# Substitutions in a nanobody against a Thiodiazotropha diguanylate cyclase

Target, diguanylate cyclase from Thiodiazotropha (possibly a single domain): MEQAIHQANRTNTAFTLIIMDVDHFKKINDELGHEIGDQVLMQLGIFLKGFLRSSDKIFRIGGEEFLILLYNTDEASSIDIAEEIRKGIEDLSLIPDRTVTVSIGVAGLSSVRDWKQWMNVCDKSLYEAKNLGRNRVVACEG

Starting nanobody binder, numbered sequentially like the target: QVQLVETGGGLVQPGGSLRLSCTASGFTSDIRFATWYRQAPGKQRELVAVIIYKGGSTNYTDSVRGRFTISRDNTKNMVYLQMNSLKPEDTAVYYCNVSKSKSWGQGTQVTVSS

Computed backbone of the complex, before any changes:
Amino acid sequence: MEQAIHQANRTNTAFTLIIMDVDHFKKINDELGHEIGDQVLMQLGIFLKGFLRSSDKIFRIGGEEFLILLYNTDEASSIDIAEEIRKGIEDLSLIPDRTVTVSIGVAGLSSVRDWKQWMNVCDKSLYEAKNLGRNRVVACEG
Amino acid sequence: QVQLVETGGGLVQPGGSLRLSCTASGFTSDIRFATWYRQAPGKQRELVAVIIYKGGSTNYTDSVRGRFTISRDNTKNMVYLQMNSLKPEDTAVYYCNVSKSKSWGQGTQVTVSS
Repeated sequence: MEQAIHQANRTNTAFTLIIMDVDHFKKINDELGHEIGDQVLMQLGIFLKGFLRSSDKIFRIGGEEFLILLYNTDEASSIDIAEEIRKGIEDLSLIPDRTVTVSIGVAGLSSVRDWKQWMNVCDKSLYEAKNLGRNRVVACEG
Repeated sequence: QVQLVETGGGLVQPGGSLRLSCTASGFTSDIRFATWYRQAPGKQRELVAVIIYKGGSTNYTDSVRGRFTISRDNTKNMVYLQMNSLKPEDTAVYYCNVSKSKSWGQGTQVTVSS
């Protein structure tokens, strides 16, 4: 992550951070078991990588959170990508007779100075997505 | 309502190849992605491959990476799965799906046995 900040400063390259969380994941585990919950996360990882280029990075953090770093992609384009991901996950059939959704926070690098601030801004956007009713993308200028 | 028909399965020896086809019909809006899943007897259905229509990006589960290729034909509303270097562990019923589909086809059986 710090390499992205260094590269942006050196080359004026746009980077955007996306944090997403699986909506109601505890309920999935509680009702269907951890084995099914783990399969949901694994299949989401496969699906998410389909949206990403080789230069983009994806990490799973915590139990049900994914962190995505978009290389050379401004916040506006990243919002479009995040919305396609959100819609795609809603349209997936990961669990029979149940729709799985995600909440997504998006933050461009342009107004932040370090990795911790960048994470905090993006996490606030994710928190807002959850507070507004989940299954949505929230972005902030950082 | 979207209707899905999978074809191309069969019995094949280890190391062999098969090409699965999926015809998707009945949709009235843009398909944004297509997927192939498989389900072996007694196991949960697993996602095998995905293609994102915008940009054409693909990804695969690790056990098939380098051996399977998902593709599509925009002019025919067809989705394909080319399966090379088949192994006994690839034996399963294979299902396609597309964005917004709430239903499944019958699937196509692939059996890899010597």

All structures and binding effects were computed rather than measured.

## S99D

Binder S99, in CDR3, only grazed target D91. Substituting aspartate was predicted to be strongly deleterious. The variant could not be placed reliably on the target, perhaps because a larger, acidic side chain was unwelcome beside D91.

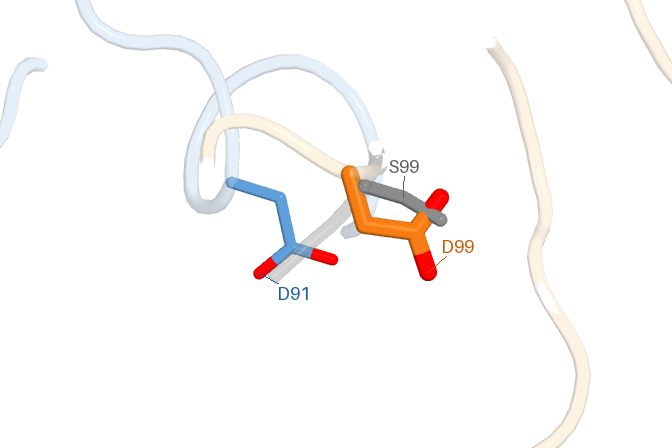
S99D laid onto the earlier pose near target D91, with the old side chain gray, the new one orange and the target blue. Throughout, dashed lines are the polar contacts of just the one model drawn; the description keeps to bonds found in a majority of the models.

## F33S

Binder F33, in CDR1, nestled against target F47, G88, D91 and L92. With serine there, the variant ranked far worse. Only a faint contact with F47 remained, and binder L47 lost its backbone hydrogen bond to target Q43. Binder I52 reached F47, but apparently could not replace the ring's broad nonpolar surface.

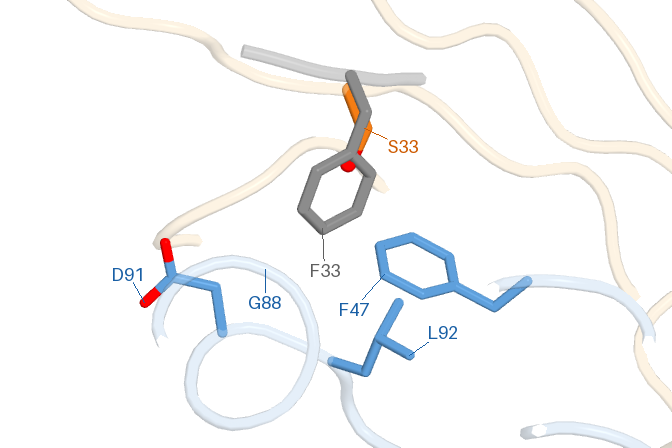
F33S with target F47, G88, D91 and L92.

## S99Y

Tyrosine replaced binder S99 at its glancing contact with target D91. Predicted binding was sharply reduced. No dependable pose emerged, suggesting that bulk could cause trouble here even without charge.

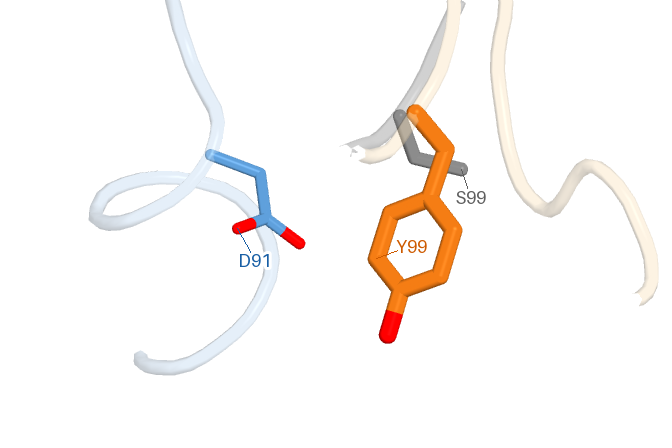
S99Y with target D91.

## R32K, F33I and S57A

In CDR1, binder R32 formed salt bridges with target E84 and D91, beside F33 and its F47–L92 patch. In CDR2, S57 brushed target G50. Changing them to lysine, isoleucine and alanine, respectively, was expected to hurt greatly. The pose became uncertain; losing the ring may have contributed, but the substitutions were not separated.

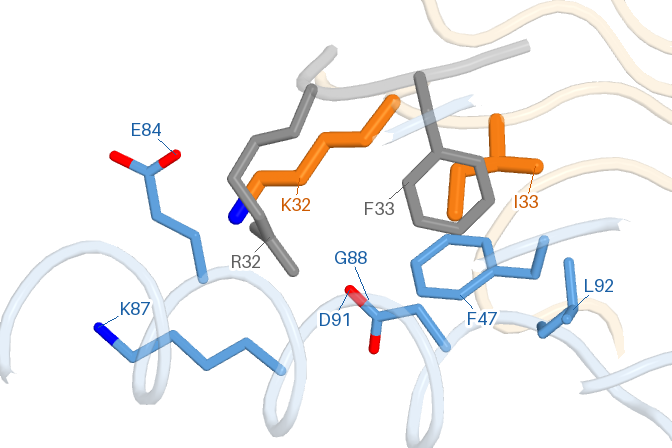
F33I and R32K with target F47, E84, K87, G88, D91 and L92.

## S99E

Binder S99, at the edge of target D91, became glutamate. This variant ranked far below the running best. It had no reliable pose, and as with aspartate, charge repulsion may have compounded the added size.

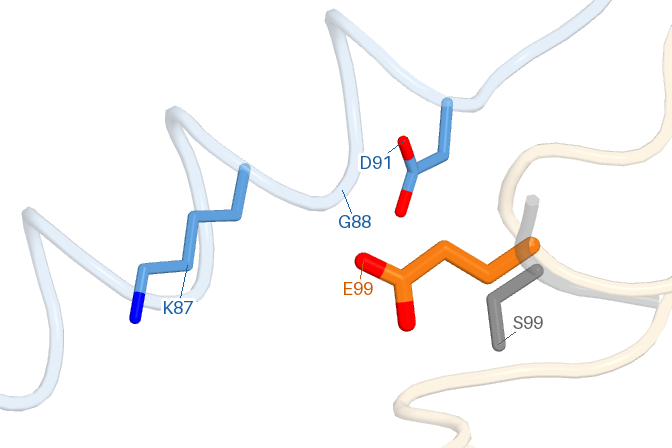
S99E laid onto the earlier pose near target K87, G88 and D91.

## F33L, T35N and I52F

Binder F33 covered the target's F47–L92 patch, T35 in CDR1 skimmed target L92, and I52 in CDR2 rested on target G50 and F51. Substituting leucine, asparagine and phenylalanine, respectively, was predicted to be highly deleterious. The complex could not be modelled with confidence, and no single substitution could be blamed.

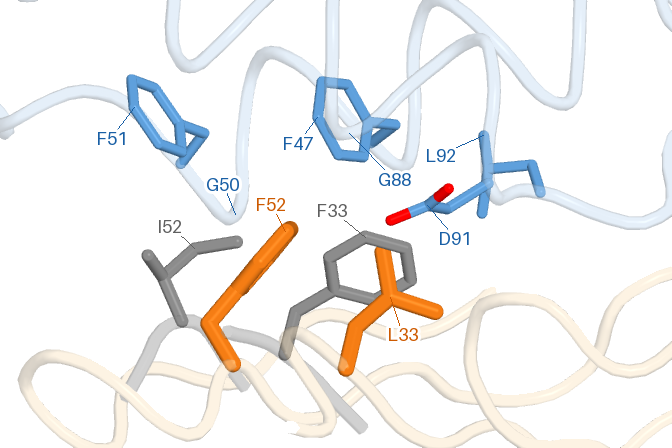
F33L and I52F with target F47, G50, F51, G88, D91 and L92.

## S99I

Isoleucine took the place of binder S99, which lightly touched target D91. Predicted binding fell steeply. The new residue made the same marginal contact, so the contacts did not explain the decline.

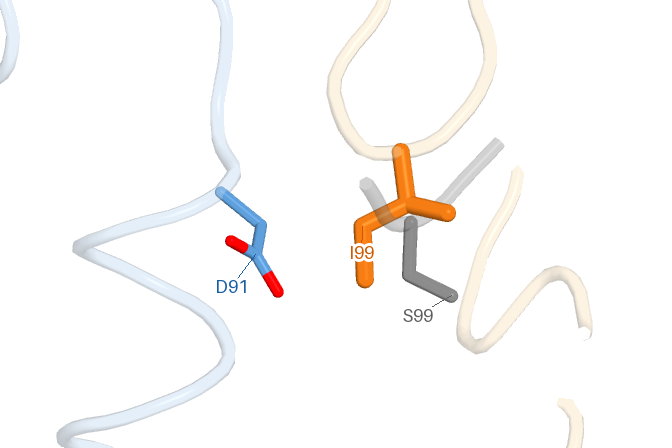
S99I with target D91.

## I52R, T58I and K100Y

Binder I52 lay against target G50 and F51, T58 in CDR2 grazed G50, and K100 in CDR3 leaned on target D91. The variant with arginine, isoleucine and tyrosine at these positions ranked worse.

Binder R52 contacted target F51, hydrogen-bonded to its backbone and formed a salt bridge with E84. I58 brushed target K49 and G50, while the backbone of Y100 bonded to D91. However, binder R32 lost its salt bridge to D91, and F33 shifted from D91 and L92 toward F51. Disturbing CDR1 may have outweighed the gains.

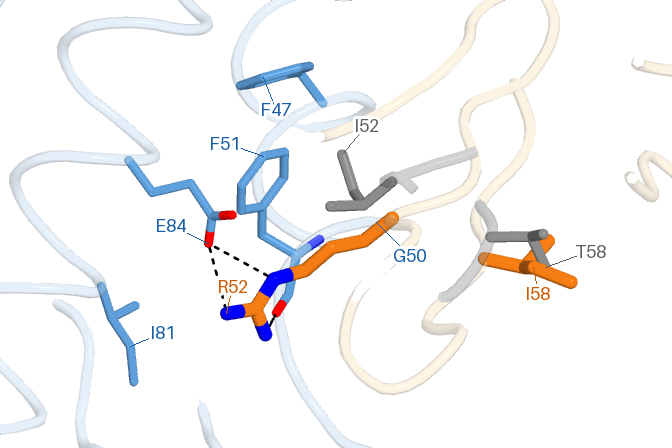
I52R and T58I with target F47, G50, F51, I81 and E84.

## R32H, F33Y and S57T

Histidine replaced binder R32, the partner of target E84 and D91; tyrosine replaced F33 on the F47–L92 patch; and threonine replaced S57 near target G50. Together they were expected to hurt binding.

Binder Y33 kept the ring's contacts and added hydrogen bonds to the backbone of target G88, D91 and L92. T57 bonded to the G50 backbone, and binder K54 paired with E84. H32 made no lasting contact, so losing the arginine's salt bridges was a plausible, though unisolated, cause.

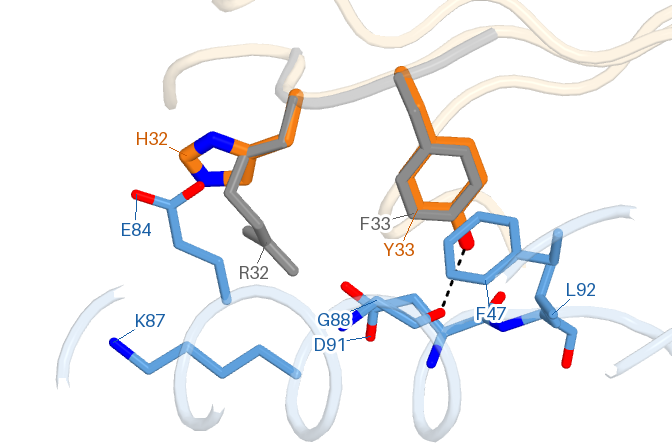
F33Y and R32H with target F47, E84, K87, G88, D91 and L92.

## G55R

Binder G55, in CDR2, had no persistent contact with the target. Arginine there was predicted to be beneficial, and the variant became the running best.

The long side chain lay against target F51 and I81 and hydrogen-bonded to the F51 backbone. Binder I52 gained contact with target F47, and K54 took over the E84 salt bridge from R32. The enlarged interface probably outweighed the like charge of nearby target R53.

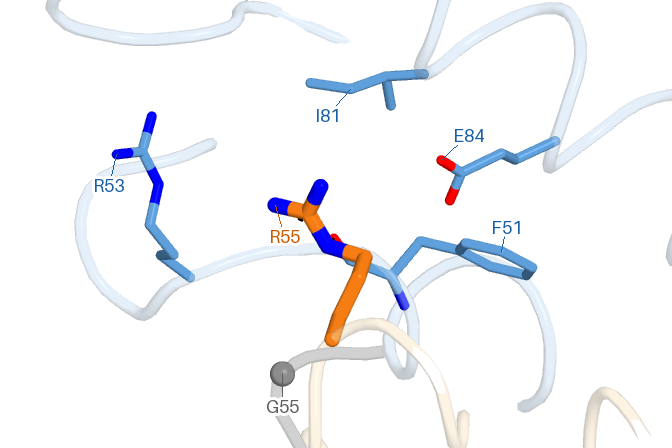
G55R with target F51, R53, I81 and E84.

## S99M

In the new running best, binder S99 still just reached target D91. Methionine reduced predicted binding. It only skimmed target D91 and S93, and binder K54 lost its salt bridge to E84. Every replacement tried here was larger than serine and ranked worse, suggesting limited room.

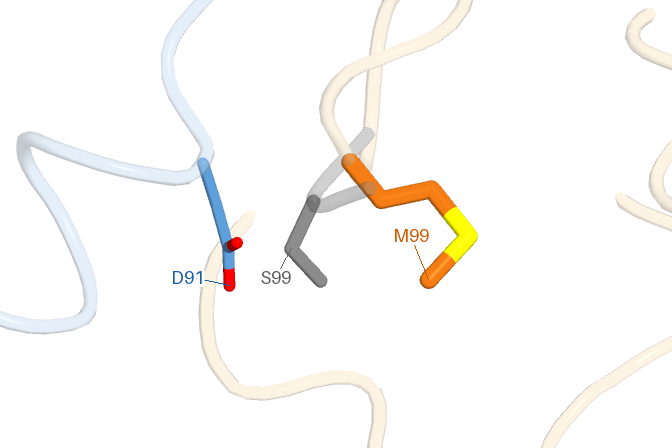
S99M with target D91.

## V50F

Binder V50, in CDR2, sat against target F47. Phenylalanine was expected to hurt severely. No trustworthy pose was found, possibly because the ring overfilled a space that valine already fitted.

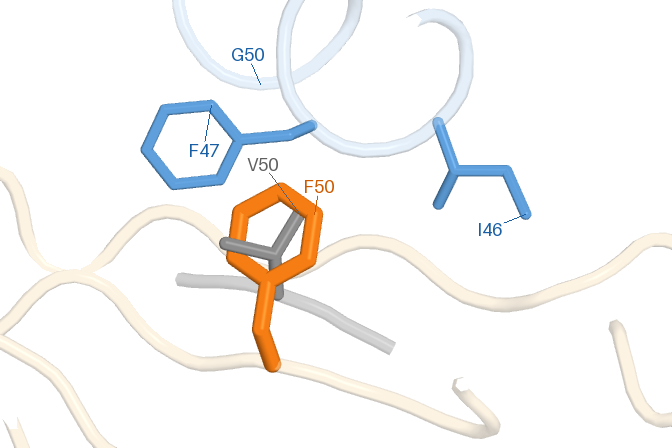
V50F with target I46, F47 and G50.

## R55N

Binder R55, which contacted target F51 and I81, became asparagine. The variant ranked worse. N55 made no stable contact, binder I52 lost target F47 and G50, and K54 no longer lay against E84. Like glycine, asparagine probably lacked the reach for this surface.

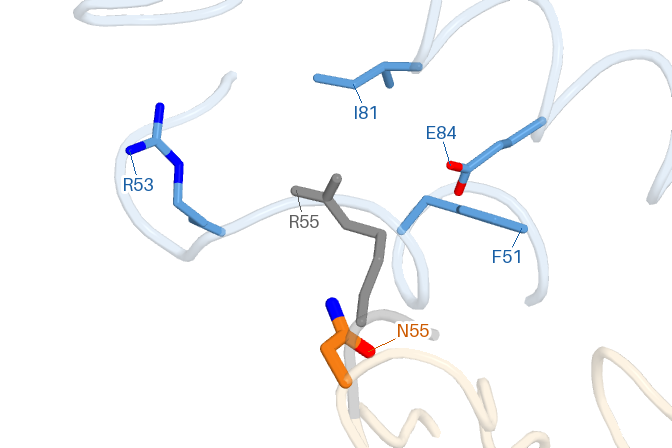
R55N with target F51, R53, I81 and E84.

## N97G

Binder N97, in CDR3, made slight contact with target S93. Substituting glycine was predicted to be neutral and was not carried forward. That contact vanished, as did one between binder R32 and target K87, while binder K102 gained a hydrogen bond to the target L92 backbone. The asparagine apparently contributed little.

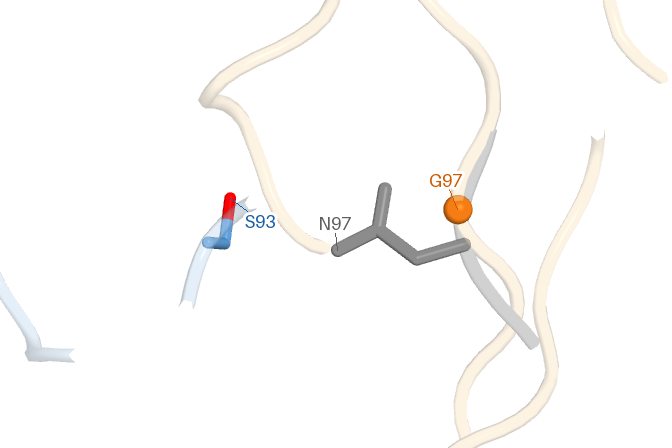
N97G with target S93.

## S57G, N97Q and K100E

In the running best, binder S57 hydrogen-bonded to the backbone of target G50, N97 brushed target S93, and K100 only grazed target D91. With glycine, glutamine and glutamate, respectively, predicted binding improved, and all three were carried forward.

Binder Q97 formed a hydrogen bond to S93, and V50 gained contact with target I46. G57 and E100 touched G50 and D91 only lightly. Glutamine's extra reach may have helped, but its effect was not isolated.

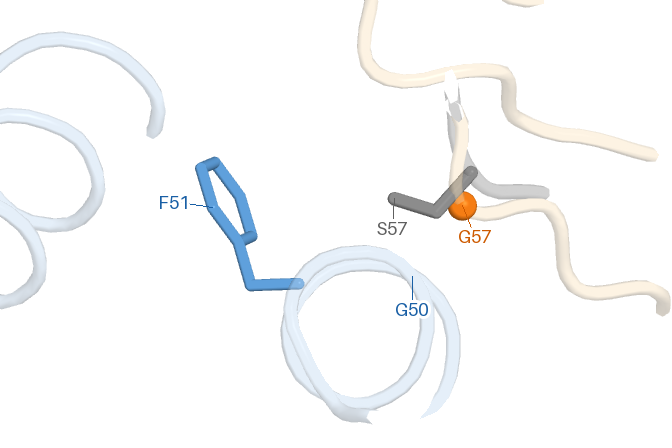
S57G with target G50 and F51.

## I52F

Binder I52 now contacted target F47, G50 and F51. The variant with phenylalanine there ranked better and became the running best.

The ring kept the same partners and probably covered this aromatic surface more fully. Binder G57 gained a backbone-to-backbone hydrogen bond with G50, while Y37 and N59 settled against target S93 and I46, respectively. Binder V50 lost I46, and K54 lost E84. I52F had earlier ranked far worse alongside F33L and T35N, which illustrated how a combination could conceal a useful substitution.

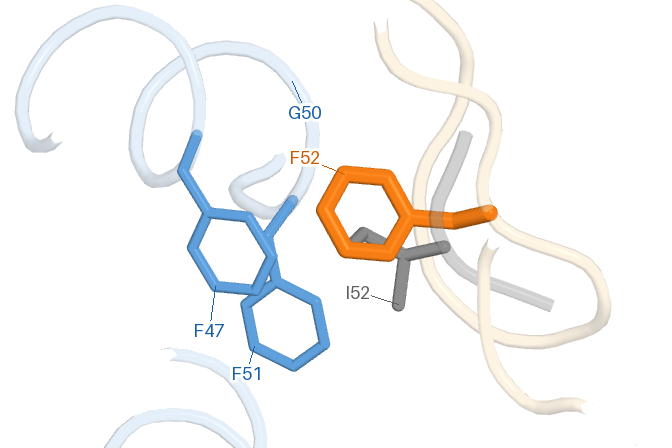
I52F with target F47, G50 and F51.

## The overall best design

The best design carried I52F, G55R, S57G, N97Q and K100E. It ranked far better than the start, and its interface was predicted with confidence.

Final sequence: QVQLVETGGGLVQPGGSLRLSCTASGFTSDIRFATWYRQAPGKQRELVAVIFYKRGGTNYTDSVRGRFTISRDNTKNMVYLQMNSLKPEDTAVYYCQVSESKSWGQGTQVTVSS

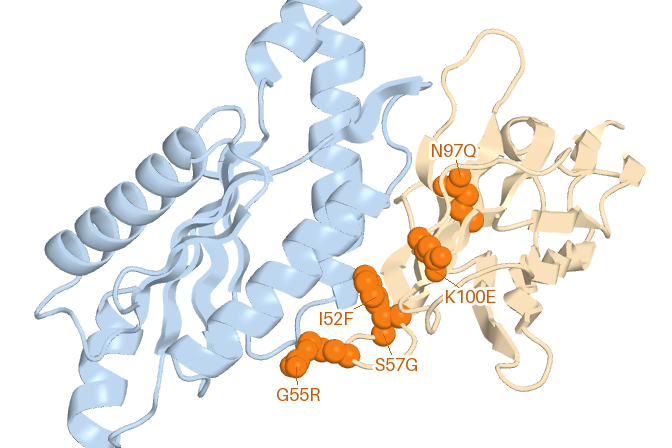
The final complex, with the target pale blue, the binder pale orange and side chains that differ from the start as orange spheres.

## What this target wants from a binder

The predictions favored nonpolar coverage of the target's helical surface around F47 and F51. This came from aromatic rings at binder positions 33 and 52, a compact valine at 50, and a long arginine at 55 that extended to target I81.

Polar contacts surrounded that core. Binder R32 paired with target D91, Q97 and Y37 hydrogen-bonded to target S93, and G57 and N59 bonded to the target backbone at G50 and I46. Framework L47 and W104 rested on target I46 and S93, respectively. Of these, G57 and Q97 were favored only as a group with E100.

The predictions argued against removing the ring at binder position 33, enlarging S99, placing a bulky ring at 50 or shortening R55. Variants that replaced R32 also ranked worse, although always with other substitutions present.